# Changes to a minibinder against a bacterial OsmC family protein

The target is an OsmC family protein from bacteria, possibly a single domain of it.

Target sequence: MHQIVVKYEGDLRTRARHLQSGNEIVTDAPIDNHGKGEAFSPTDLASAALASCILTIMGIVGERGGMELKGTRAEVTKDMSPNPRRISSIHVKIYFKIKSR

Starting minibinder sequence: MSEEEKMEKEIFFAQAVKQAMKDWVQMVSGEDDVELKMRVGEDRVVVELEVIATGLKIIAEIYFIDEDEEEEEEEQ

Co-folded model of the target and the binder:
Amino acid sequence: MHQIVVKYEGDLRTRARHLQSGNEIVTDAPIDNHGKGEAFSPTDLASAALASCILTIMGIVGERGGMELKGTRAEVTKDMSPNPRRISSIHVKIYFKIKSR
Amino acid sequence: MSEEEKMEKEIFFAQAVKQAMKDWVQMVSGEDDVELKMRVGEDRVVVELEVIATGLKIIAEIYFIDEDEEEEEEEQ
């Protein structure tokens, strides 16, 4: 059973469809790997997934504690290294918003 | 809220971030041999993770923002 279908659309672009929801994600190769940087690169998407996982877990934890975290945001920067081409680090700056009382 | 109560909440959420980073690495790679460090500063908490087998580093800098601070940014 396929949960996600990813199609190559040419020009180093892909389209991934989450079958149950119908939501889609478009990727483009990054500028430093022959792309135009007009969408998430695949490694951008991997880095964003980390940030999304962190924020989702914080949301779950906050709800258990009766706290509202809506508006919390994260800024993500990845570092790439060669030989082999890889993500060497992911920096996540989280601006945590707590509603008092 | 007292300074101590604020600090306790900040540490609580920073611990949750730390666990989420560890869980993410285990979930996507199966790696559980990681080095974790947490440093508490005046305006942020920094959590660092390094996957021993690969050297991948994940660094989270966590800022705790008051509602009033958000309004000031929107006014600019």
């Amino acid at each position: 059973m396929h949960q996600i279908v990813v199609k190559y659309e040419g020009d180093l672009r892909t389209r991934a469809r989450h079958l149950q929801s119908g939501n889609e994600i478009v990727t483009d190769a990054p500028i430093d790997n022959h792309g135009k940087g007009e969408a998430f690169s695949p490694t951008d998407l991997a880095s964003a997934a980390l940030a999304s996982c962190i924020l989702t877990i914080m949301g779950i934890v906050g709800e258990r504690g009766g706290m509202e975290l809506k508006g919390t945001r994260a800024e993500v920067t990845k570092d790439m290294s060669p030989n082999p081409r890889r993500i060497s680090s992911i920096h996540v700056k989280i601006y945590f918003k707590i509603k008092s009382r | 809220m007292s300074e101590e109560e604020k600090m306790e909440k900040e540490i609580f959420f920073a611990q949750a971030v730390k666990q989420a980073m560890k869980d993410w690495v285990q979930m996507v790679s199966g790696e559980d041999d990681v080095e974790l460090k947490m440093r508490v500063g005046e305006d942020r908490v920094v959590v660092e993770l390094e996957v021993i087998a690969t050297g991948l580093k994940i660094i989270a800098e966590i800022y705790f923002i008051d509602e009033d601070e958000e309004e000031e940014e929107e006014e600019q």

All structures here are computed, and each reported shift in binding reflects how a structure prediction model rates that variant's interface, with nothing measured.

## E70->Q

The E70->Q mutant is expected to bind about as well as its parent, the starting design. E70 sits in the binder's second helix and rests against K97, in a loop of the target. Glutamine keeps the length of the side chain but drops its negative charge, and it makes no lasting contact with the target. A glutamate beside a lysine looks useful, yet this pairing seems to contribute little. The parent stays as it is.

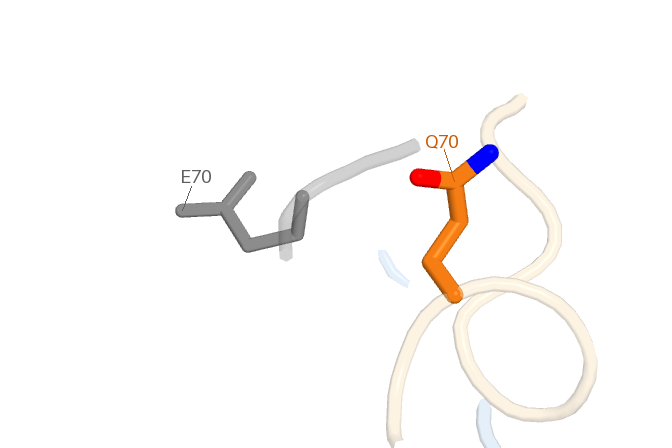
E70->Q with the old binder laid onto the new pose, the old side chain gray and the new one orange; target residues are blue in the close-ups, but none is near enough to draw here. Throughout, dashed lines are the polar contacts of just the one model drawn; some don't hold up in repeat predictions, and the text doesn't count them.

## E70->T

Putting threonine at the same position leaves predicted binding essentially unchanged. The short, branched T70 also lets go of the target's K97. Since two quite different neutral side chains give up this contact at no evident cost, the interface probably depends on neither the charge nor the reach of E70. The glutamate remains in the parent.

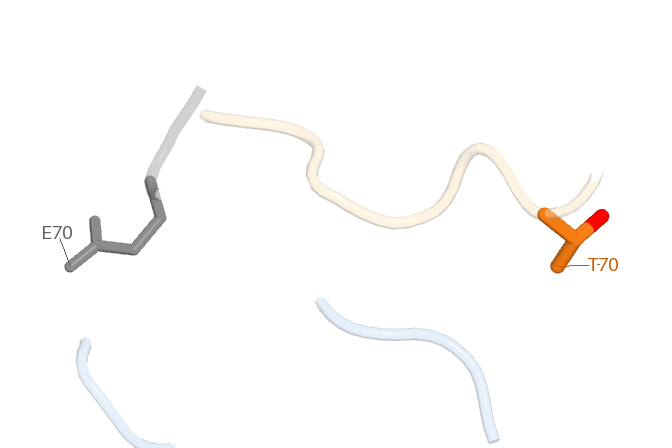
E70->T with the old binder laid onto the new pose and no target residue close enough to show.

## V17->Y

V17->Y gives a much poorer predicted binder. V17, in the binder's first helix, fits against I54 and M58 of a target helix and I94 of a target strand. With tyrosine there, the model cannot place the binder reliably, so there are no new contacts to interpret. The likely trouble is that a space suited to a small hydrophobic side chain cannot take a large ring tipped with a hydroxyl. Valine is retained.

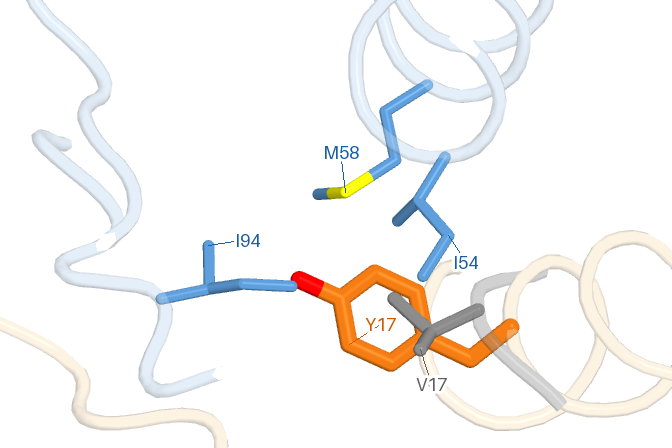
V17->Y beside target residues I54, M58 and I94.

## I65->L

With I65->L, the design is expected to be a stronger binder. Position 65 lies in the loop just after the binder's third strand, which pairs with a strand of the target. Isoleucine leans on the target's Y95 and hydrogen bonds, backbone to backbone, with the target's F96. Leucine does the same, so the contacts do not explain the gain. Moving the branch one carbon away from the backbone may let the end of the strand settle more comfortably, but that is conjecture. This mutant becomes the parent.

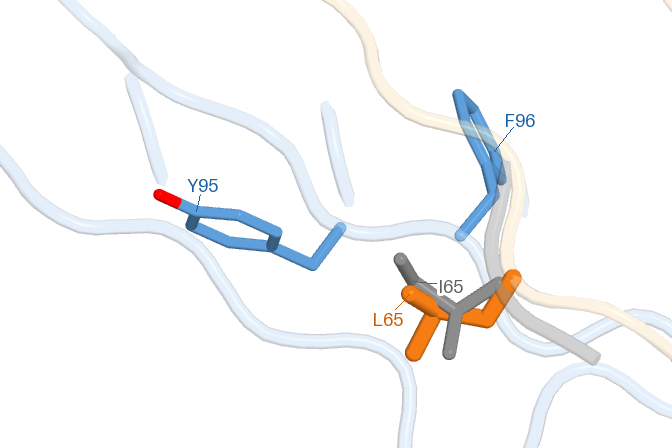
I65->L next to the target's Y95 and F96.

## A20->G

The A20->G mutant is a poorer predicted binder than the new parent. In the binder's first helix, the methyl group of A20 nestles against I54 and I57 of the target helix. Glycine only grazes those residues and the target's C53, and although the binder's M21 picks up a contact with I54, that does not make up the difference. Removing the methyl probably leaves a gap in the hydrophobic packing, and glycine also tends to destabilize a helix. The change is dropped.

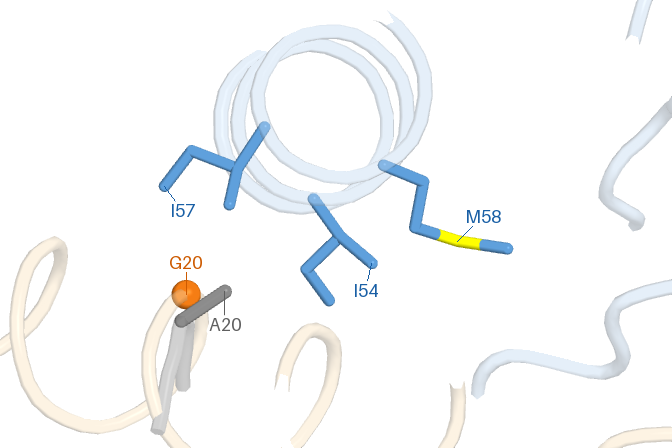
A20->G facing I54, I57 and M58 of the target.

## I59->D

I59->D is expected to be neither a stronger nor a weaker binder. I59, in the binder's third strand, forms backbone hydrogen bonds with the target's I90 and V92, while its side chain lies against the target's H91. Aspartate preserves all of this and adds a hydrogen bond to H91. That a charged residue can replace a hydrophobic one suggests that the backbone does most of the work here. The added bond brings no net gain, perhaps because it competes with water, and the parent keeps I59.

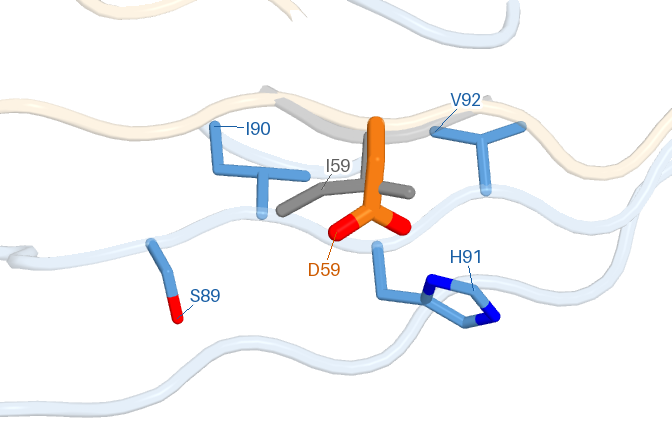
I59->D alongside target residues S89, I90, H91 and V92.

## W24->M

Changing W24 to methionine makes a far poorer predicted binder. The tryptophan projects from the binder's first helix and covers L50 and C53 on the target helix. The mutant has no dependable modelled position on the target. Methionine is hydrophobic too, but it is thin and flexible, so the broad, rigid face of the indole is probably what anchors this end of the helix. W24 stays.

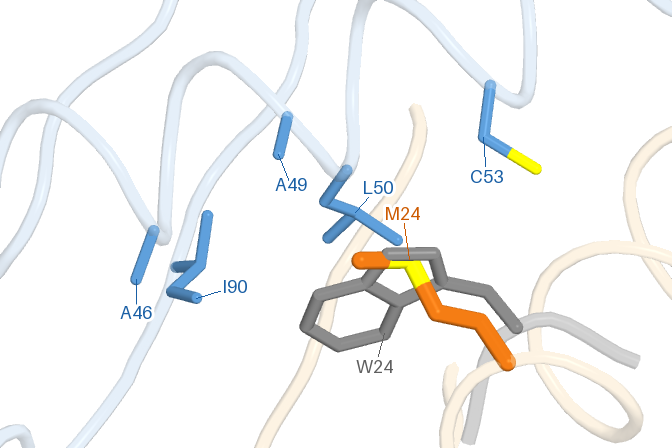
W24->M with the target's A46, A49, L50, C53 and I90.

## L56->V

L56->V is expected to be a weaker binder. L56 sits near the start of the binder's third strand and reaches across to I87 and S88 of the target strand. Valine, shorter by a carbon, hardly brushes either one. Its general liking for strands does not rescue it, which suggests that this position needs enough length to meet the target. Leucine is kept.

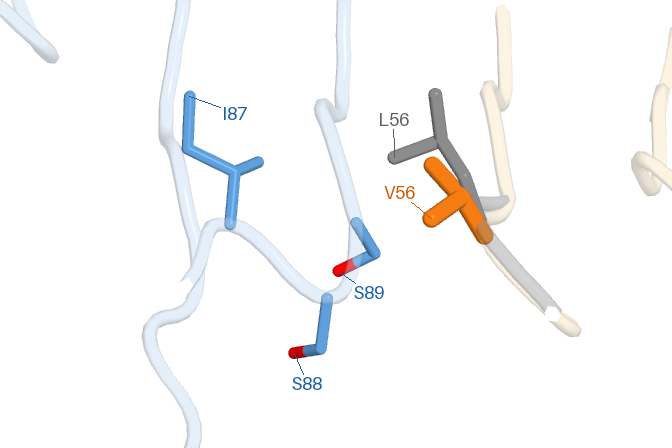
L56->V near I87, S88 and S89 of the target.

## I58->W

The I58->W mutant is a much poorer predicted binder. I58 points from the binder's third strand toward the target's L50, the same residue that the binder's W24 covers. Once tryptophan replaces it, the prediction no longer settles on a trustworthy complex. A second indole probably overcrowds this corner, where a medium-sized aliphatic side chain fits, and it could disturb the binder's own fold as well. The change is not carried forward.

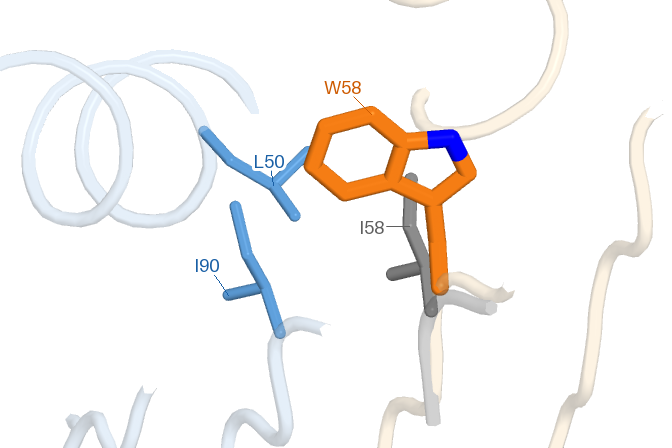
I58->W with target residues L50 and I90.

## A60->N

With A60->N, the design is expected to be a far weaker binder. A60, in the middle of the binder's third strand, only just reaches the target's V92, whereas asparagine sits firmly against it. Closer contact is therefore no guarantee of a better interface. The change brings a polar amide up to a hydrophobic side chain, where it would have to shed water with little prospect of replacement hydrogen bonds. That cost, perhaps together with the added bulk, is the likely explanation. Alanine remains.

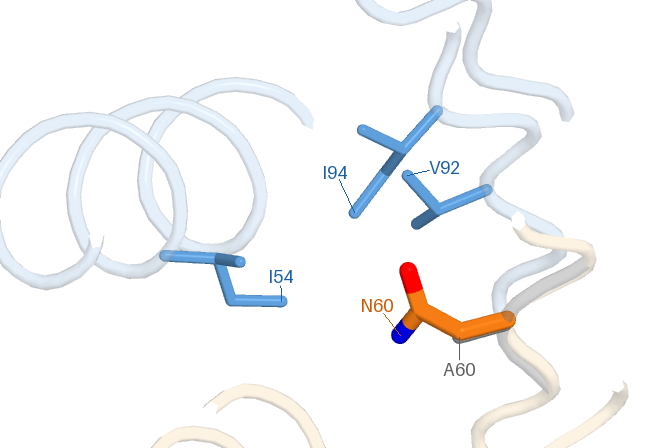
A60->N among the target's I54, V92 and I94.

## F13->M

F13->M yields a poorer predicted binder. From the binder's first helix, F13 fills a broad hydrophobic patch made by the target's V61, G62, M67, L69, F96 and I98. Methionine holds on to M67 and F96 and finds M58, but loses the others.

The rest of the binder adjusts: its A16 moves from the target's M58 to V61, its M21 meets the target's I54, and its K57 side chain leaves the target's S89. A narrow side chain apparently cannot span the patch as a ring does, and the parent keeps phenylalanine.

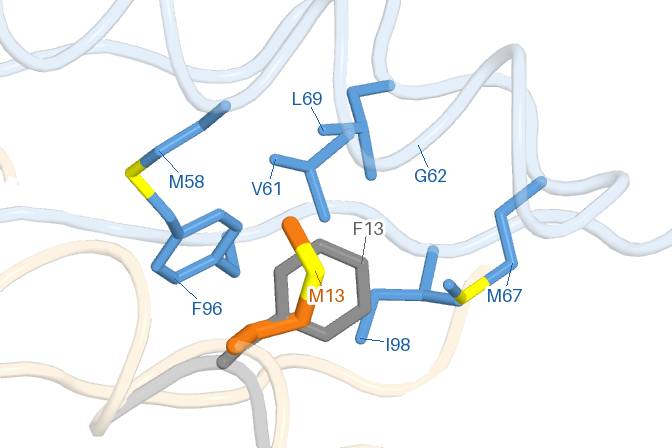
F13->M with target residues M58, V61, G62, M67, L69, F96 and I98.

## F13->W

Tryptophan at position 13 gives a predicted binder on a par with the parent. W13 retains the target's V61, G62, L69, F96 and I98, and trades M67 for M58. Elsewhere, the binder's M21 and I62 gain contacts with the target's I54 and I94, respectively, while the binder's K9, A16 and V17 lose theirs with the target's M67, M58 and F96.

Taken with the methionine mutant, this suggests that the patch favors a broad aromatic side chain and has room for either ring system. The larger one offers no net advantage, so F13 stays.

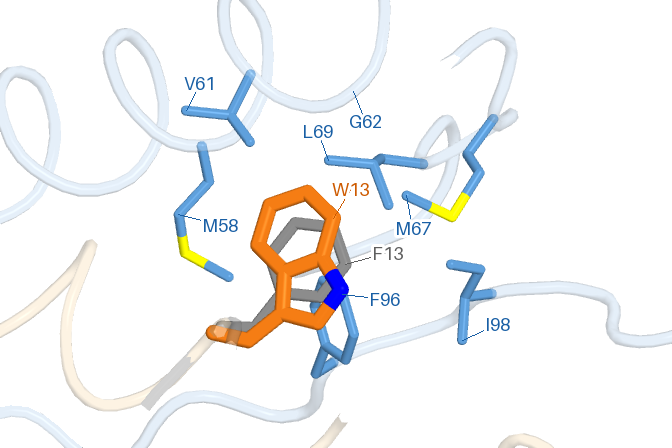
F13->W with target residues M58, V61, G62, M67, L69, F96 and I98.

## E72->G

E72->G makes no real difference to predicted binding. Position 72 is in the acidic second helix near the binder's C terminus, and neither glutamate nor glycine engages the target steadily. The contrast with A20->G is useful: glycine is costly where it removes interface packing, but appears harmless here, where there is none to remove. The parent is unaltered.

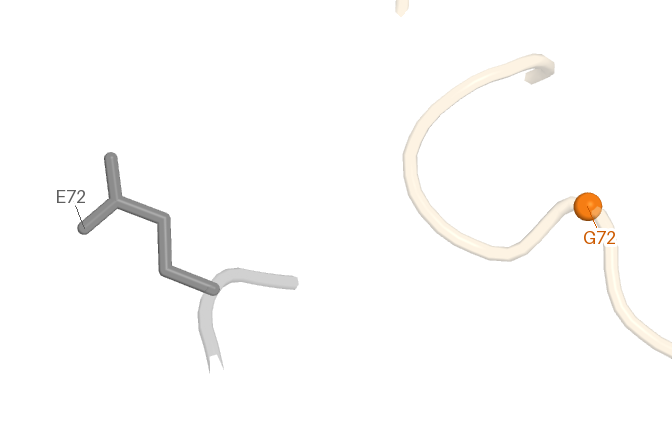
E72->G with the old binder laid onto the new pose and no target residue within drawing range.

## F64->Y

The F64->Y mutant is a better predicted binder. F64 ends the binder's third strand and lies against the target's F96 and I98. Tyrosine keeps both contacts, and its hydroxyl makes no evident hydrogen bond to the target.

The differences appear in the binder's first helix. There K9 now reaches the target's F96 and I98, and E10 reaches F96, while F13, A16 and V17 give up contacts with the target's I98, M58 and F96, respectively. The gain may come from this reseating of the helix around F96, though the contacts do not show how the hydroxyl brings it about. The mutant, which also carries L65, becomes the parent.

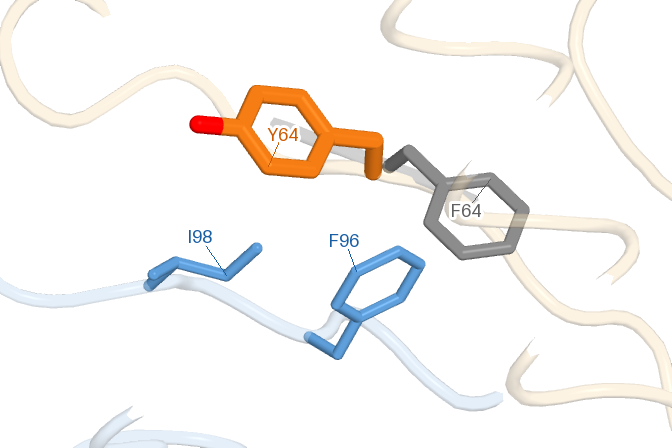
F64->Y against the target's F96 and I98.

## I62->W

I62->W is expected to be a much weaker binder than this parent. I62, in the binder's third strand, touches the target's F96. Tryptophan contacts both F96 and the target's I94, and the binder's L65 gains side-chain packing with the target's F96 and I98. However, the binder's K9 and E10 lose the contacts they acquired with F64->Y. The bulky ring probably wedges the first helix away from the F96 region, at a cost greater than its own packing repays. Isoleucine is retained.

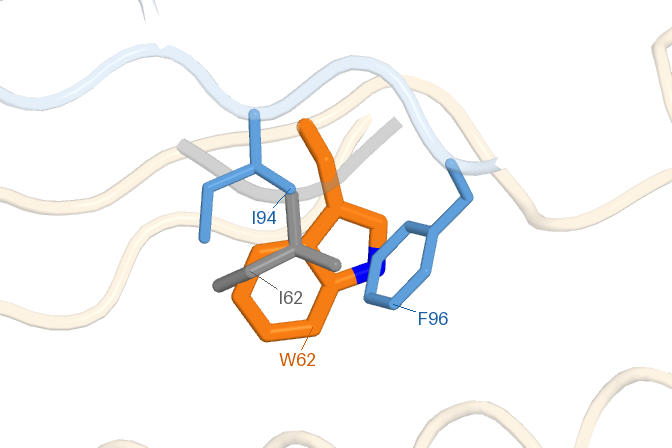
I62->W beside target residues I94 and F96.

## M27->E

For M27->E, predicted binding is about level with the parent's. M27 lies toward the end of the binder's first helix and only skims the target's C53, and glutamate has no consistent target contact. The position seems to be on the rim of the interface, where a charge can turn toward solvent and little packing is lost. The change is not kept.

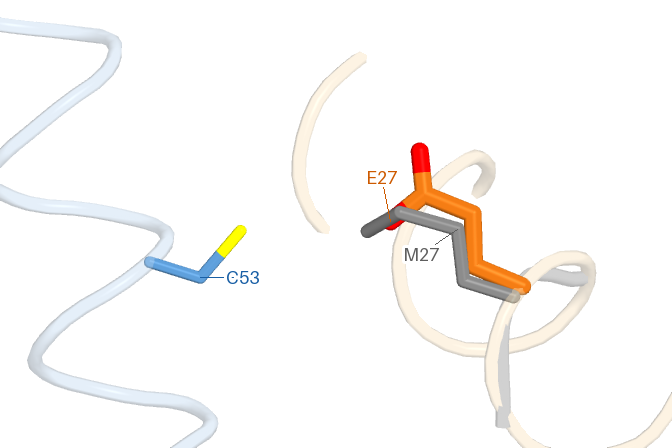
M27->E near C53 of the target.

## The design carrying F64->Y/I65->L

The best design of the run combines F64->Y/I65->L. It is a far better predicted binder than the starting design, and its interface is modelled with confidence.

Final sequence: MSEEEKMEKEIFFAQAVKQAMKDWVQMVSGEDDVELKMRVGEDRVVVELEVIATGLKIIAEIYYLDEDEEEEEEEQ

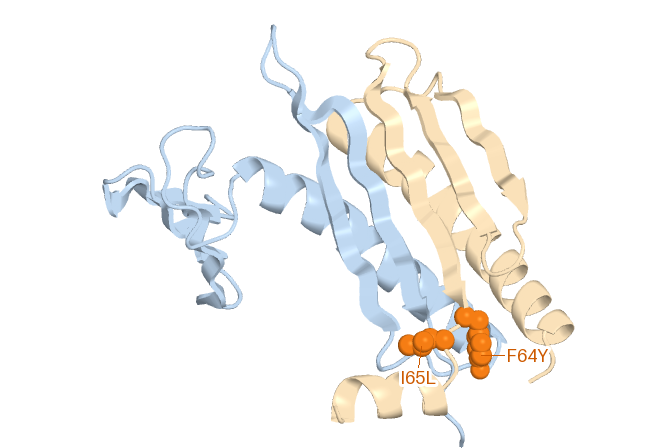
The whole final complex, with the target pale blue, the binder pale orange and the side chains that differ from the start as orange spheres.

## What this target wants from a binder

The predictions favor a binder that pairs a strand with the target's strand and lays a helix over the adjoining hydrophobic surface. Binder residues K57, I59, E61, Y63 and L65 supply backbone hydrogen bonds along the target from S88 to F96. Within that ladder, position 59 accepts either isoleucine or aspartate.

On the binder's helix, the predictions favor an aromatic ring at 13 for the patch around the target's V61, L69 and F96, and tryptophan at 24 over the target's L50 and C53. Between these, compact hydrophobic residues, V17 and A20, suit the surface around the target's I54. On the binder's strand, they favor the reach of leucine at 56, medium aliphatic side chains at 58 and 62, and a small nonpolar one at 60. Near the target's Y95, F96 and I98, tyrosine at 64 and leucine at 65 are preferred, both conservative changes.

The changes to avoid, by these predictions, are large rings at binder positions 17, 58 and 62, a polar amide at 60, and smaller or slimmer side chains at 13, 20, 24 and 56. Binder positions 27, 70 and 72 appear to have little at stake. E70 does form a salt bridge with the target's K97 in the final model, but replacing it in the starting design leaves predicted binding about the same.